# Reading a minibinder interface on a TIGR02444 family protein

The binder covered a mostly helical surface of a TIGR02444 family protein from Alphaproteobacteria. Small nonpolar side chains lay there beside an acidic stretch, with aromatic and basic residues nearby. The 66-residue minibinder met this surface with its second and third helices and a trailing loop.

Target sequence: MTNADIEAQQSTRWPSPDDFWDFTCRTYSHASMQEACLDAQDSLGADVNLLLLCLWMDDNSVRPVADDWDLLMEAASWWQEEKLAPLRMARRALKGQDGYEDAKAEELEAEQQEQRALLKCLTKPPLKSSHARDVWPCVSSYLQICGAKLKTPNMPE

Starting binder sequence: QTEYERFFEEAKKSADGEAGRPYLQLLEILLERWRENGIDPAAVRAKRKAREDSSNEALVFLADDQ

Here is the predicted structure of the unmutated complex.
């Protein structure tokens, strides 16, 4: 057993909800990153919270087991369709009126609740990633799946 | 040179420096997906720029908005 083995094991934990939210705020504070995340959402149907989690995974050179990956995608789709889309519609309807700030806060709370739900999908410890030419394999795989769904939109995930 | 390569080269010009590298890496992956799916990169950006409100933003307001 080596020090590298001990350090690798200690550094390969999933983030706490607060750690993931802090990562999100740091990443999304860059206008270019915000723009690219929204490009993924608008063009490929990506869930930005799951995209950010993929980014966290690639930044930490880890990946989830295949079964947890399926759970993540199911949860992200559900949150986008059942929680976030209606909340955004409600906030949009209140722009320029009383209640807008409360609607924004409700939407922001739902974003954080989604992040907690995604982290609960990670039932097994992270696996170490292999680095190929694509240094962001989780982001690449997720966006490839999103793109594939555009070609078969009535097919279950 | 394809429209995807031109789009990326223009993005590289505006993203010079260390802070722009994660953005360019994500954009490169997006361009691969856009090419695979026949999506015009300029159309993606143009549609969002044409919108009048911020309701299209997915998530997190800037730190000073929290």
């Amino acid at each position: 057993m080596t020090n590298a083995d001990i350090e690798a094991q200690q550094s390969t934990r999933w983030p706490s909800p607060d750690d993931f939210w802090d990562f999100t705020c740091r990443t999304y504070s860059h206008a270019s990153m915000q723009e690219a995340c929204l490009d993924a959402q608008d063009s490929l149907g990506a869930d930005v919270n799951l995209l950010l989690l993929c980014l966290w995974m690639d930044d930490n050179s880890v990946r989830p087991v295949a079964d947890d990956w399926d759970l993540l995608m199911e949860a992200a789709s559900w949150w986008q369709e059942e929680k976030l889309a209606p909340l955004r519609m409600a906030r949009r309807a209140l722009k320029g009126q009383d209640g807008y700030e409360d609607a924004k806060a409700e939407e922001l709370e739902a974003e954080q609740q989604e992040q907690r739900a995604l982290l609960k999908c990670l039932t097994k410890p992270p696996l170490k990633s292999s680095h190929a030419r694509d240094v962001w394999p989780c982001v690449s795989s997720y966006l490839q799946i999103c793109g594939a769904k555009l070609k078969t939109p009535n097919m279950p995930e | 040179q394809t429209e995807y390569e031109r789009f990326f080269e223009e993005a590289k010009k505006s993203a010079d420096g260390e802070a722009g590298r994660p953005y360019l890496q994500l954009l490169e992956i997006l361009l691969e997906r856009w090419r695979e799916n026949g999506i015009d990169p300029a159309a993606v950006r143009a549609k969002r720029k044409a919108r009048e409100d911020s309701s299209n933003e997915a998530l997190v307001f800037l730190a000073d908005d929290q």

All structures here were computer models, and all binding outcomes were predicted from them rather than measured. Each variant was built on the best design so far, the current lead, and compared with it. Mutations and unlabelled residues belong to the binder, while the target's residues are identified as such.

## 1. S55A+V60P+L62Y+Q66S

The variant S55A+V60P+L62Y+Q66S was predicted to bind about as tightly as the starting design, which remained the lead. All four loop positions had contributed little contact. P60 now rested against target L108, but Y62 only grazed target Y28, and neither A55 nor S66 found a lasting partner.

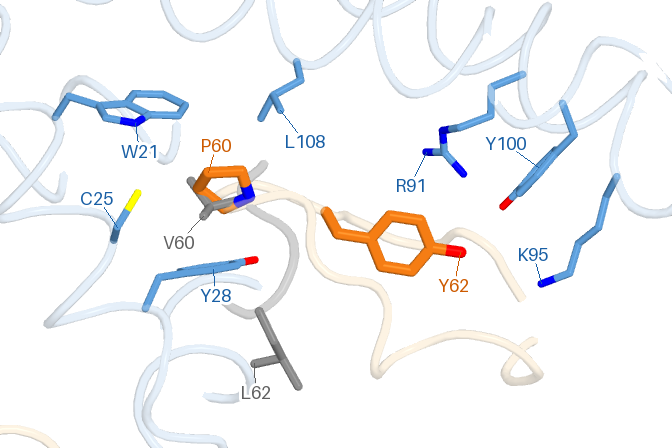
V60P and L62Y near target Y28 and L108, with old side chains gray, new ones orange and target residues blue. Throughout, dashed lines are the polar contacts of just the one model drawn; the text counts only contacts that most of the models share.

## 2. L30S+R48H+L59Y+F61Q

L30S+R48H+L59Y+F61Q strongly disfavored predicted binding, and the pose shifted. Serine gave up most of L30's packing on target A36 and A40, while histidine lost R48's salt bridges to target D39 and D42. Q61 abandoned target K104 and L108. Y59 reached additional residues, including target W21, but apparently could not compensate.

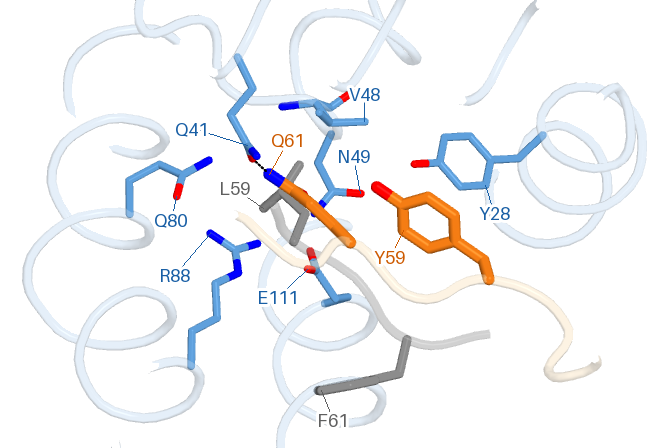
L59Y and F61Q near target Y28, V48 and E111, with the old binder laid onto the new pose.

## 3. P22V+Y23F+L26H+R45Q

With P22V+Y23F+L26H+R45Q, the binder was predicted to bind far less tightly. No reliable pose emerged, leaving only the old contacts as clues. P22 had touched target W136, Y23 and L26 had covered target A36, and R45 had paired with target E35 and D39. A polar histidine in a nonpolar patch and a lost charge were both plausible costs.

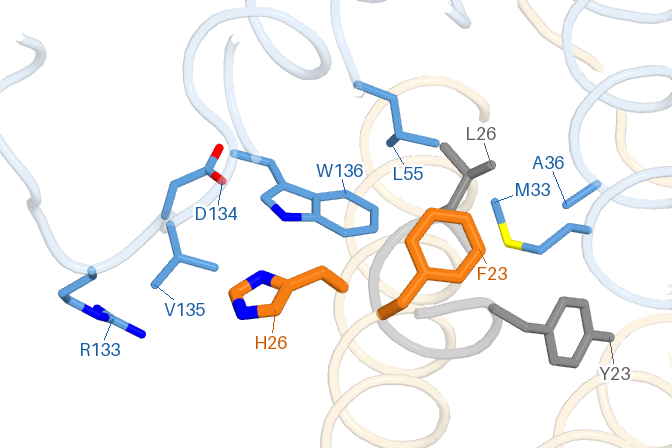
Y23F and L26H near target M33, A36 and W136, laid onto the earlier design's pose.

## 4. I39T+R48L+V60T+F61Q

Next came I39T+R48L+V60T+F61Q, a far looser predicted binder with no dependable placement. Leucine could not supply R48's salt bridges to target D39 and D42. The variant also made two packing residues more polar: I39, which had lain against target S43, and F61, against target K104 and L108.

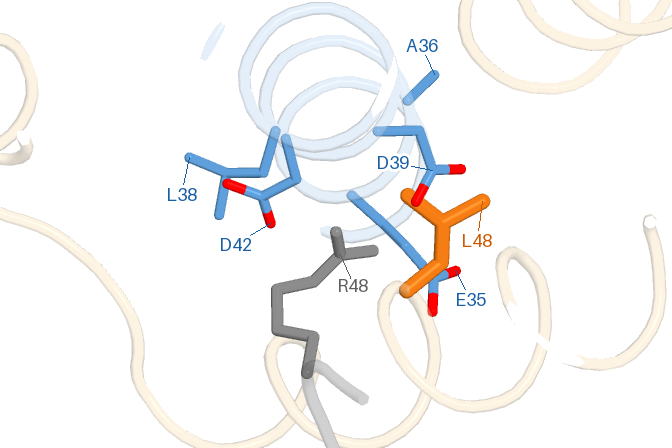
R48L near target L38, D39 and D42, laid onto the earlier design's pose.

## 5. Q25L+E36M+S55N+A58P

Q25L+E36M+S55N+A58P had a roughly neutral influence on predicted binding and was not kept. L25 added target D134 to its contact with target W136, and N55 reached target K95. Position 58 traded packing on target V48 for a backbone hydrogen bond to target R88, while position 36 lost its backbone bond to target K151. Gains and losses may have cancelled.

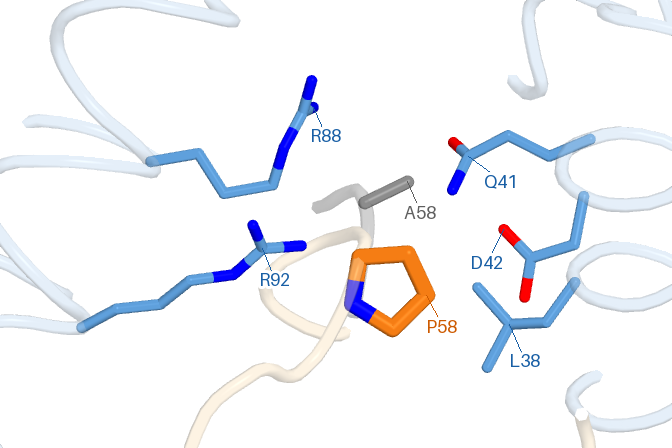
A58P near target Q41 and R88, with the old binder laid onto the new pose.

## 6. Y23N+R33Y+V44H+V60W

With Y23N+R33Y+V44H+V60W, modelled binding became much weaker. The smaller N23 hydrogen-bonded to target S32 but no longer covered target A36. Y33 kept target L44 yet lost target L143 and Q144, and H44 retained valine's partners. W60 gained contacts with target R91, K104 and E107, seemingly too little to offset the thinner packing along the second helix.

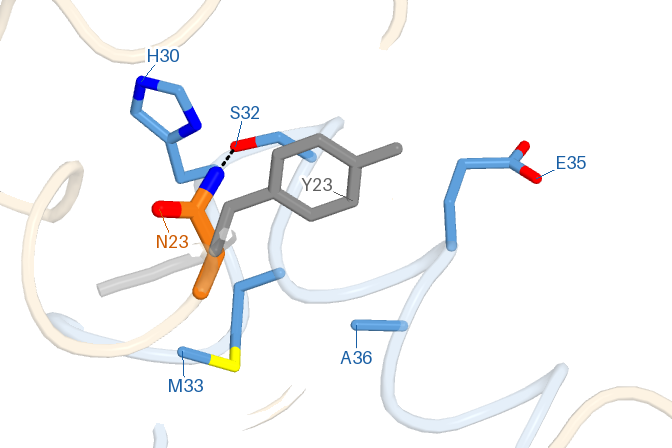
Y23N beside target S32, M33 and A36.

## 7. Q25M+I39M+L59V

The variant Q25M+I39M+L59V was expected to bind about as tightly as the current lead, which stayed in place. The methionines preserved contacts with target W136 and S43, respectively. The shorter V59 gave up leucine's packing on target Y28, V48 and E111, suggesting that this packing was dispensable.

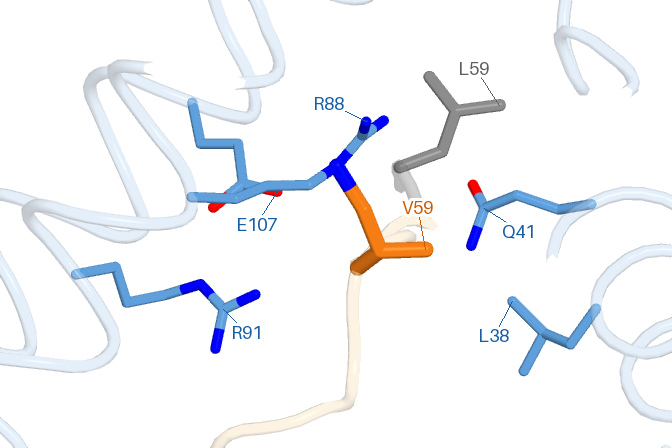
L59V near target L38, Q41 and R88, with the old binder laid onto the new pose.

## 8. L30E+R48S+L59P

L30E+R48S+L59P sharply disfavored computed binding. E30 put a negative charge near target D39, where repulsion was likely. S48 hydrogen-bonded to target E35 but could not replace arginine's salt bridges, and P59 retained only target V48. The first two mutations both made the binder a poorer electrostatic match for the acidic stretch.

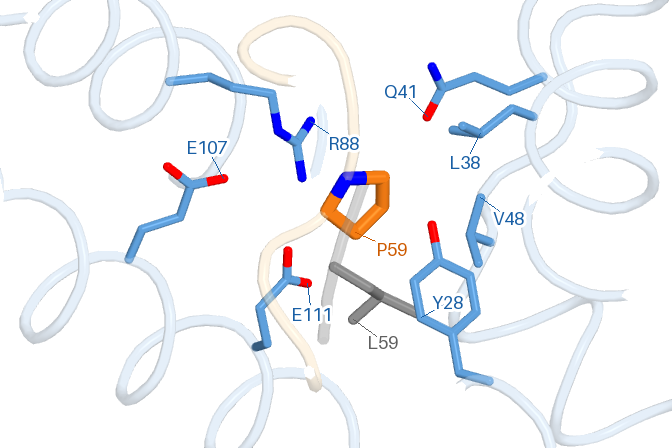
L59P near target Y28, V48 and E111.

## 9. P22A+N37R+S55G+N56E

With P22A+N37R+S55G+N56E, the binder was predicted to bind more tightly, and all four mutations were carried into a new lead. A22 still packed on target W136, while G55 merely brushed target K95. The longer R37 added a hydrogen bond to the backbone of target G147. E56 exchanged a backbone bond to target Q41 for a salt bridge with target R92. These new polar contacts offered a plausible explanation, although neither was tested alone.

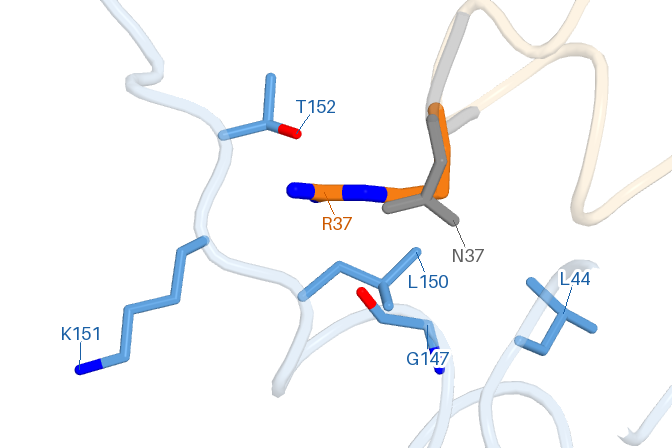
N37R near target G147, L150 and K151.

## 10. Y23N+R51Y+V60P

Y23N+R51Y+V60P gave a far looser predicted binder than the current lead. N23 again failed to cover target A36. R51 had formed salt bridges with target D39 and D42 and a hydrogen bond to the backbone of target E35, whereas Y51 held no lasting contact. V60P had been tolerated in the first variant, so the other two mutations were likelier causes.

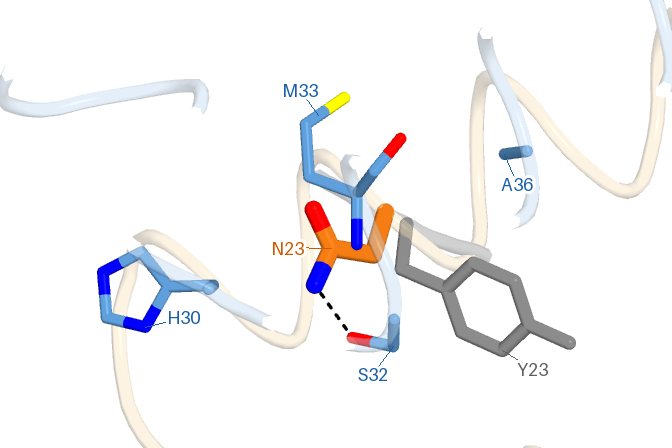
Y23N beside target S32, M33 and A36.

## 11. L30I+R33Q+V60P+F61G

L30I+R33Q+V60P+F61G was about neutral for predicted binding and was not carried forward. I30 still covered target A36 and A40. Q33 preserved packing on target L44, L143 and Q144, suggesting that reach mattered more than charge there. G61 lost the ring's contacts with target W21 and L108, perhaps offset by P60 settling against target R91, K104 and E107.

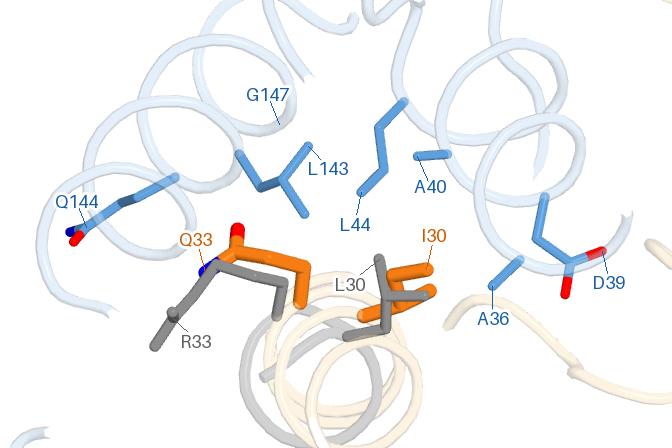
R33Q and L30I near target A36, A40, L44, L143 and Q144.

## 12. A19F+Q25E+R51K+E56D

With A19F+Q25E+R51K+E56D, modelled binding weakened. F19 extended its packing from target H30 to target T27 and M33, E25 kept target W136 but lost target V135, and D56 kept the salt bridge to target R92. K51, though still positive, held none of arginine's contacts. Arginine's broad guanidinium group, able to donate several hydrogen bonds, may have suited that site better.

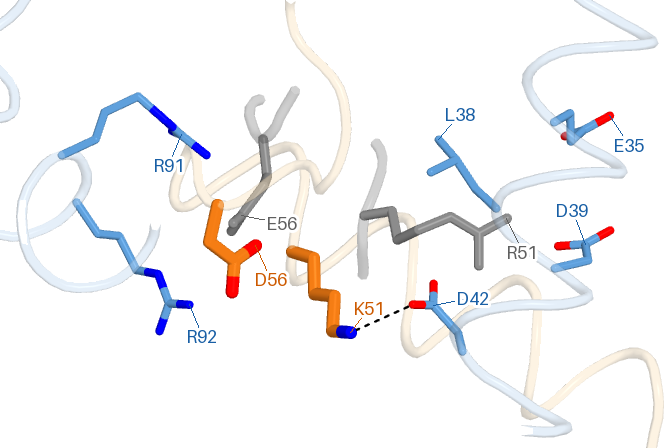
R51K and E56D near target D39, D42 and R92.

## 13. A22F+L26R+R48A+F61A

The variant A22F+L26R+R48A+F61A was predicted to be a much looser binder and could not be placed reliably. It introduced bulk beside target W136 and a charge where L26 had packed on target A36. It also removed R48's salt bridges and F61's ring, so no single cause could be identified.

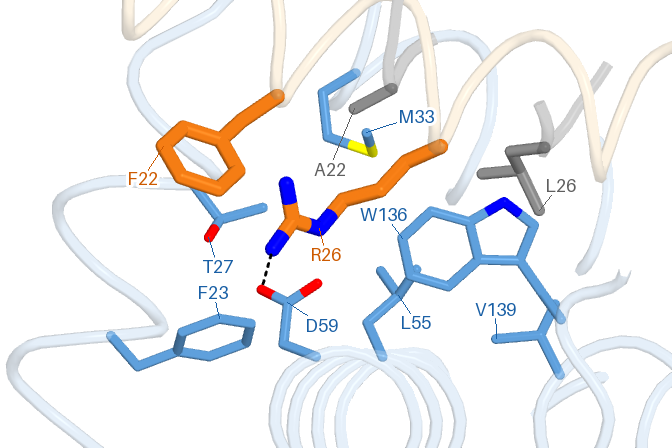
L26R and A22F near target M33, W136 and V139.

## 14. L26E+L59I+D65E

L26E+L59I+D65E heavily disfavored predicted binding, again without a credible pose. D65 had lacked a steady partner, and position 59 had already tolerated valine, another branched side chain. Suspicion therefore fell on L26E, which put a carboxylate where leucine had contacted target A36 and W136.

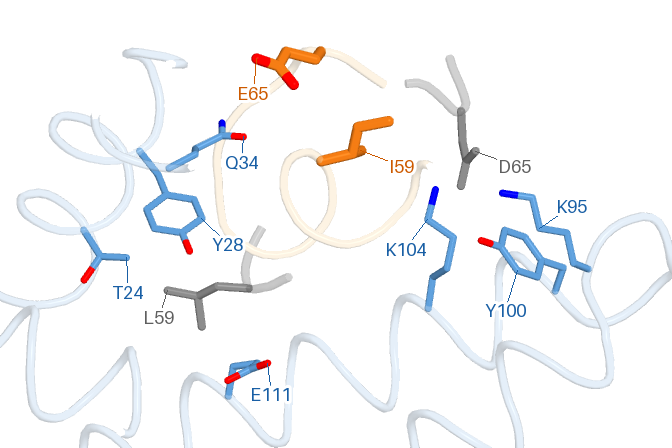
L59I and D65E near target Y28, K95 and E111, laid onto the earlier design's pose.

## 15. S54D+E57N+V60A

With S54D+E57N+V60A, the binder was expected to bind about as tightly, and the lead was unchanged. Light contacts gave way to a salt bridge from D54 to target R91 and a hydrogen bond from N57 to target Q41, while A60 remained peripheral. However, R48 lost packing on target D39 and E56 on target R92, possibly cancelling the gains.

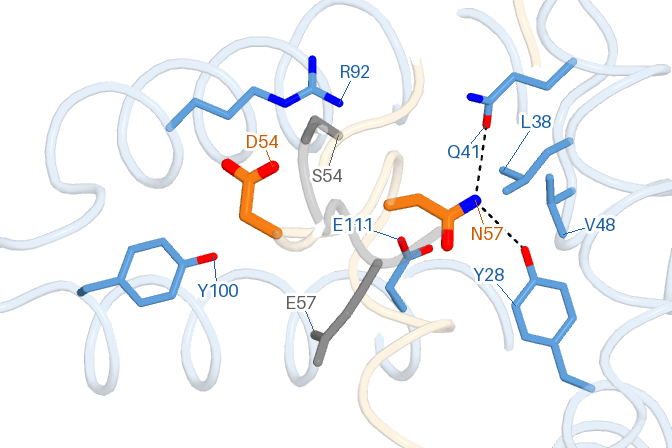
E57N and S54D near target Q41 and R92, with the old binder laid onto the new pose.

## 16. R37N+R48H+R51F

R37N+R48H+R51F produced a looser predicted binder. Restoring N37 removed the hydrogen bond to target G147. H48 still packed on target E35, and F51 on target D42, but their salt bridges were gone. Simply touching the acidic stretch seemed a poor substitute for pairing with its charges.

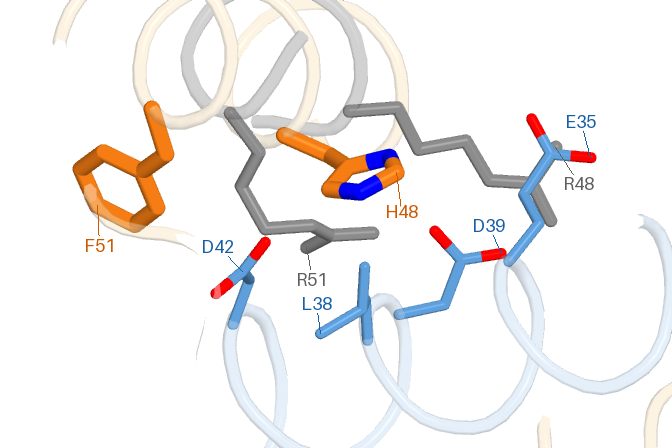
R48H and R51F near target E35, D39 and D42, with the old binder laid onto the new pose.

## 17. E52R+L59D+L62F

E52R+L59D+L62F favored predicted binding and became the current lead, with a shifted pose. Previously without a partner, position 52 now formed a salt bridge with target E35. D59 left target Y28, V48 and E111 to hydrogen-bond with target Q41 and, through the backbone, target R88, despite lying near the like charge of target D42.

F62, where leucine had made no lasting contact, took over the vacated site and also reached target W21, T24, N49 and L52. Tyrosine at 62 had not done this while L59 was present, so the two loop mutations may have worked together.

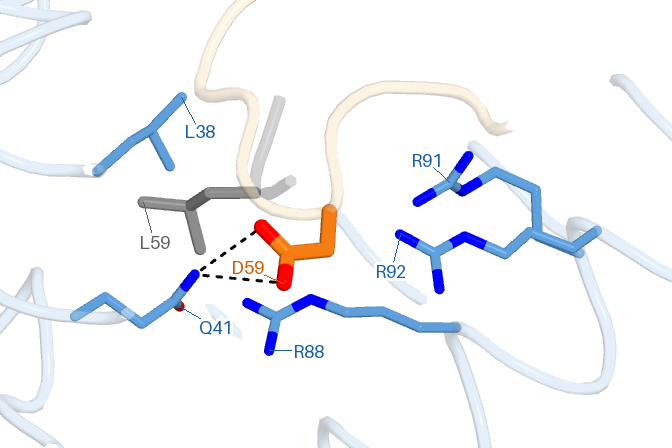
L59D near target Q41 and R88, with the old binder laid onto the new pose.

## 18. R33S+W34K+R48M+R51Y

With R33S+W34K+R48M+R51Y, computed binding fell steeply. The short S33 only grazed target L44. K34 paired with target D39 but lost tryptophan's packing and hydrogen bond at target S43. M48 and Y51 still touched the acidic stretch, and Y51 hydrogen-bonded to target D42, but neither could replace arginine's salt bridges.

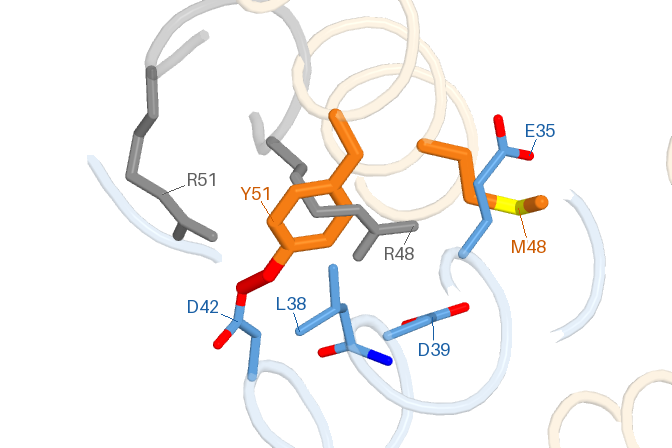
R48M and R51Y near target E35, D39 and D42, with the old binder laid onto the new pose.

## 19. Q25Y+I39M+E56H

The variant Q25Y+I39M+E56H was predicted to bind more loosely than the current lead. Y25 left target W136 for target L55, D58 and V139, and A22 and I29 also lost hold of that tryptophan. M39 remained marginal, while H56 lost the salt bridge to target R92. Either loss could have contributed.

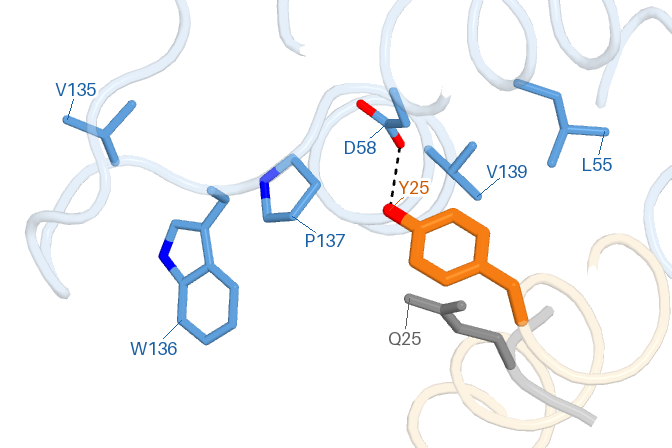
Q25Y near target L55, D58, W136 and V139.

## What the predictions favor

The best design was variant 17, combining P22A+N37R+S55G+N56E with E52R+L59D+L62F. It had a confidently modelled interface and was predicted to bind more tightly than the start.

Final binder sequence: QTEYERFFEEAKKSADGEAGRAYLQLLEILLERWRERGIDPAAVRAKRKARRDSGEEADVFFADDQ

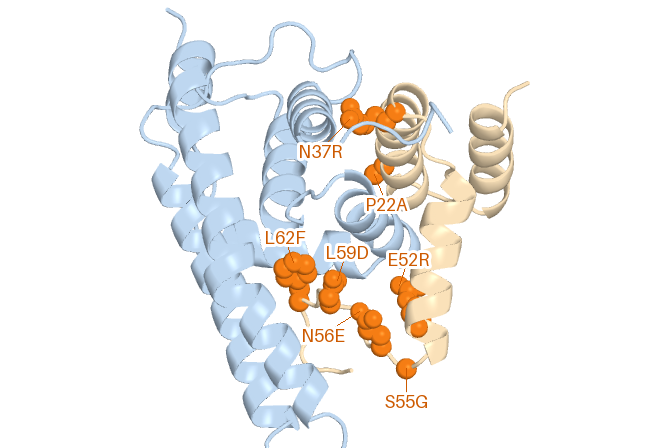
The final complex, with the target pale blue, the binder pale orange and side chains that differ from the start as orange spheres.

Because mutations came in groups, the preferences at single positions remain inferences. On the second helix, the predictions favor Y23, L26 and leucine or isoleucine at 30 over the patch around target A36. They also favor a long side chain at 33, such as arginine or glutamine, and continued packing on target W136.

Facing target E35, D39 and D42, they favor arginines, especially R48 and R51: every variant replacing either was predicted to bind less well. R52 added to that pairing, and R37 reached target G147. In the loop, the favored arrangement put E56 against target R92 and F62 into the site around target W21, Y28 and V48, with D59 turned elsewhere.

The predictions argue against polar or charged residues at 26 and 30, against shrinking Y23, and against replacing R48 or R51 with neutral side chains or R51 with lysine.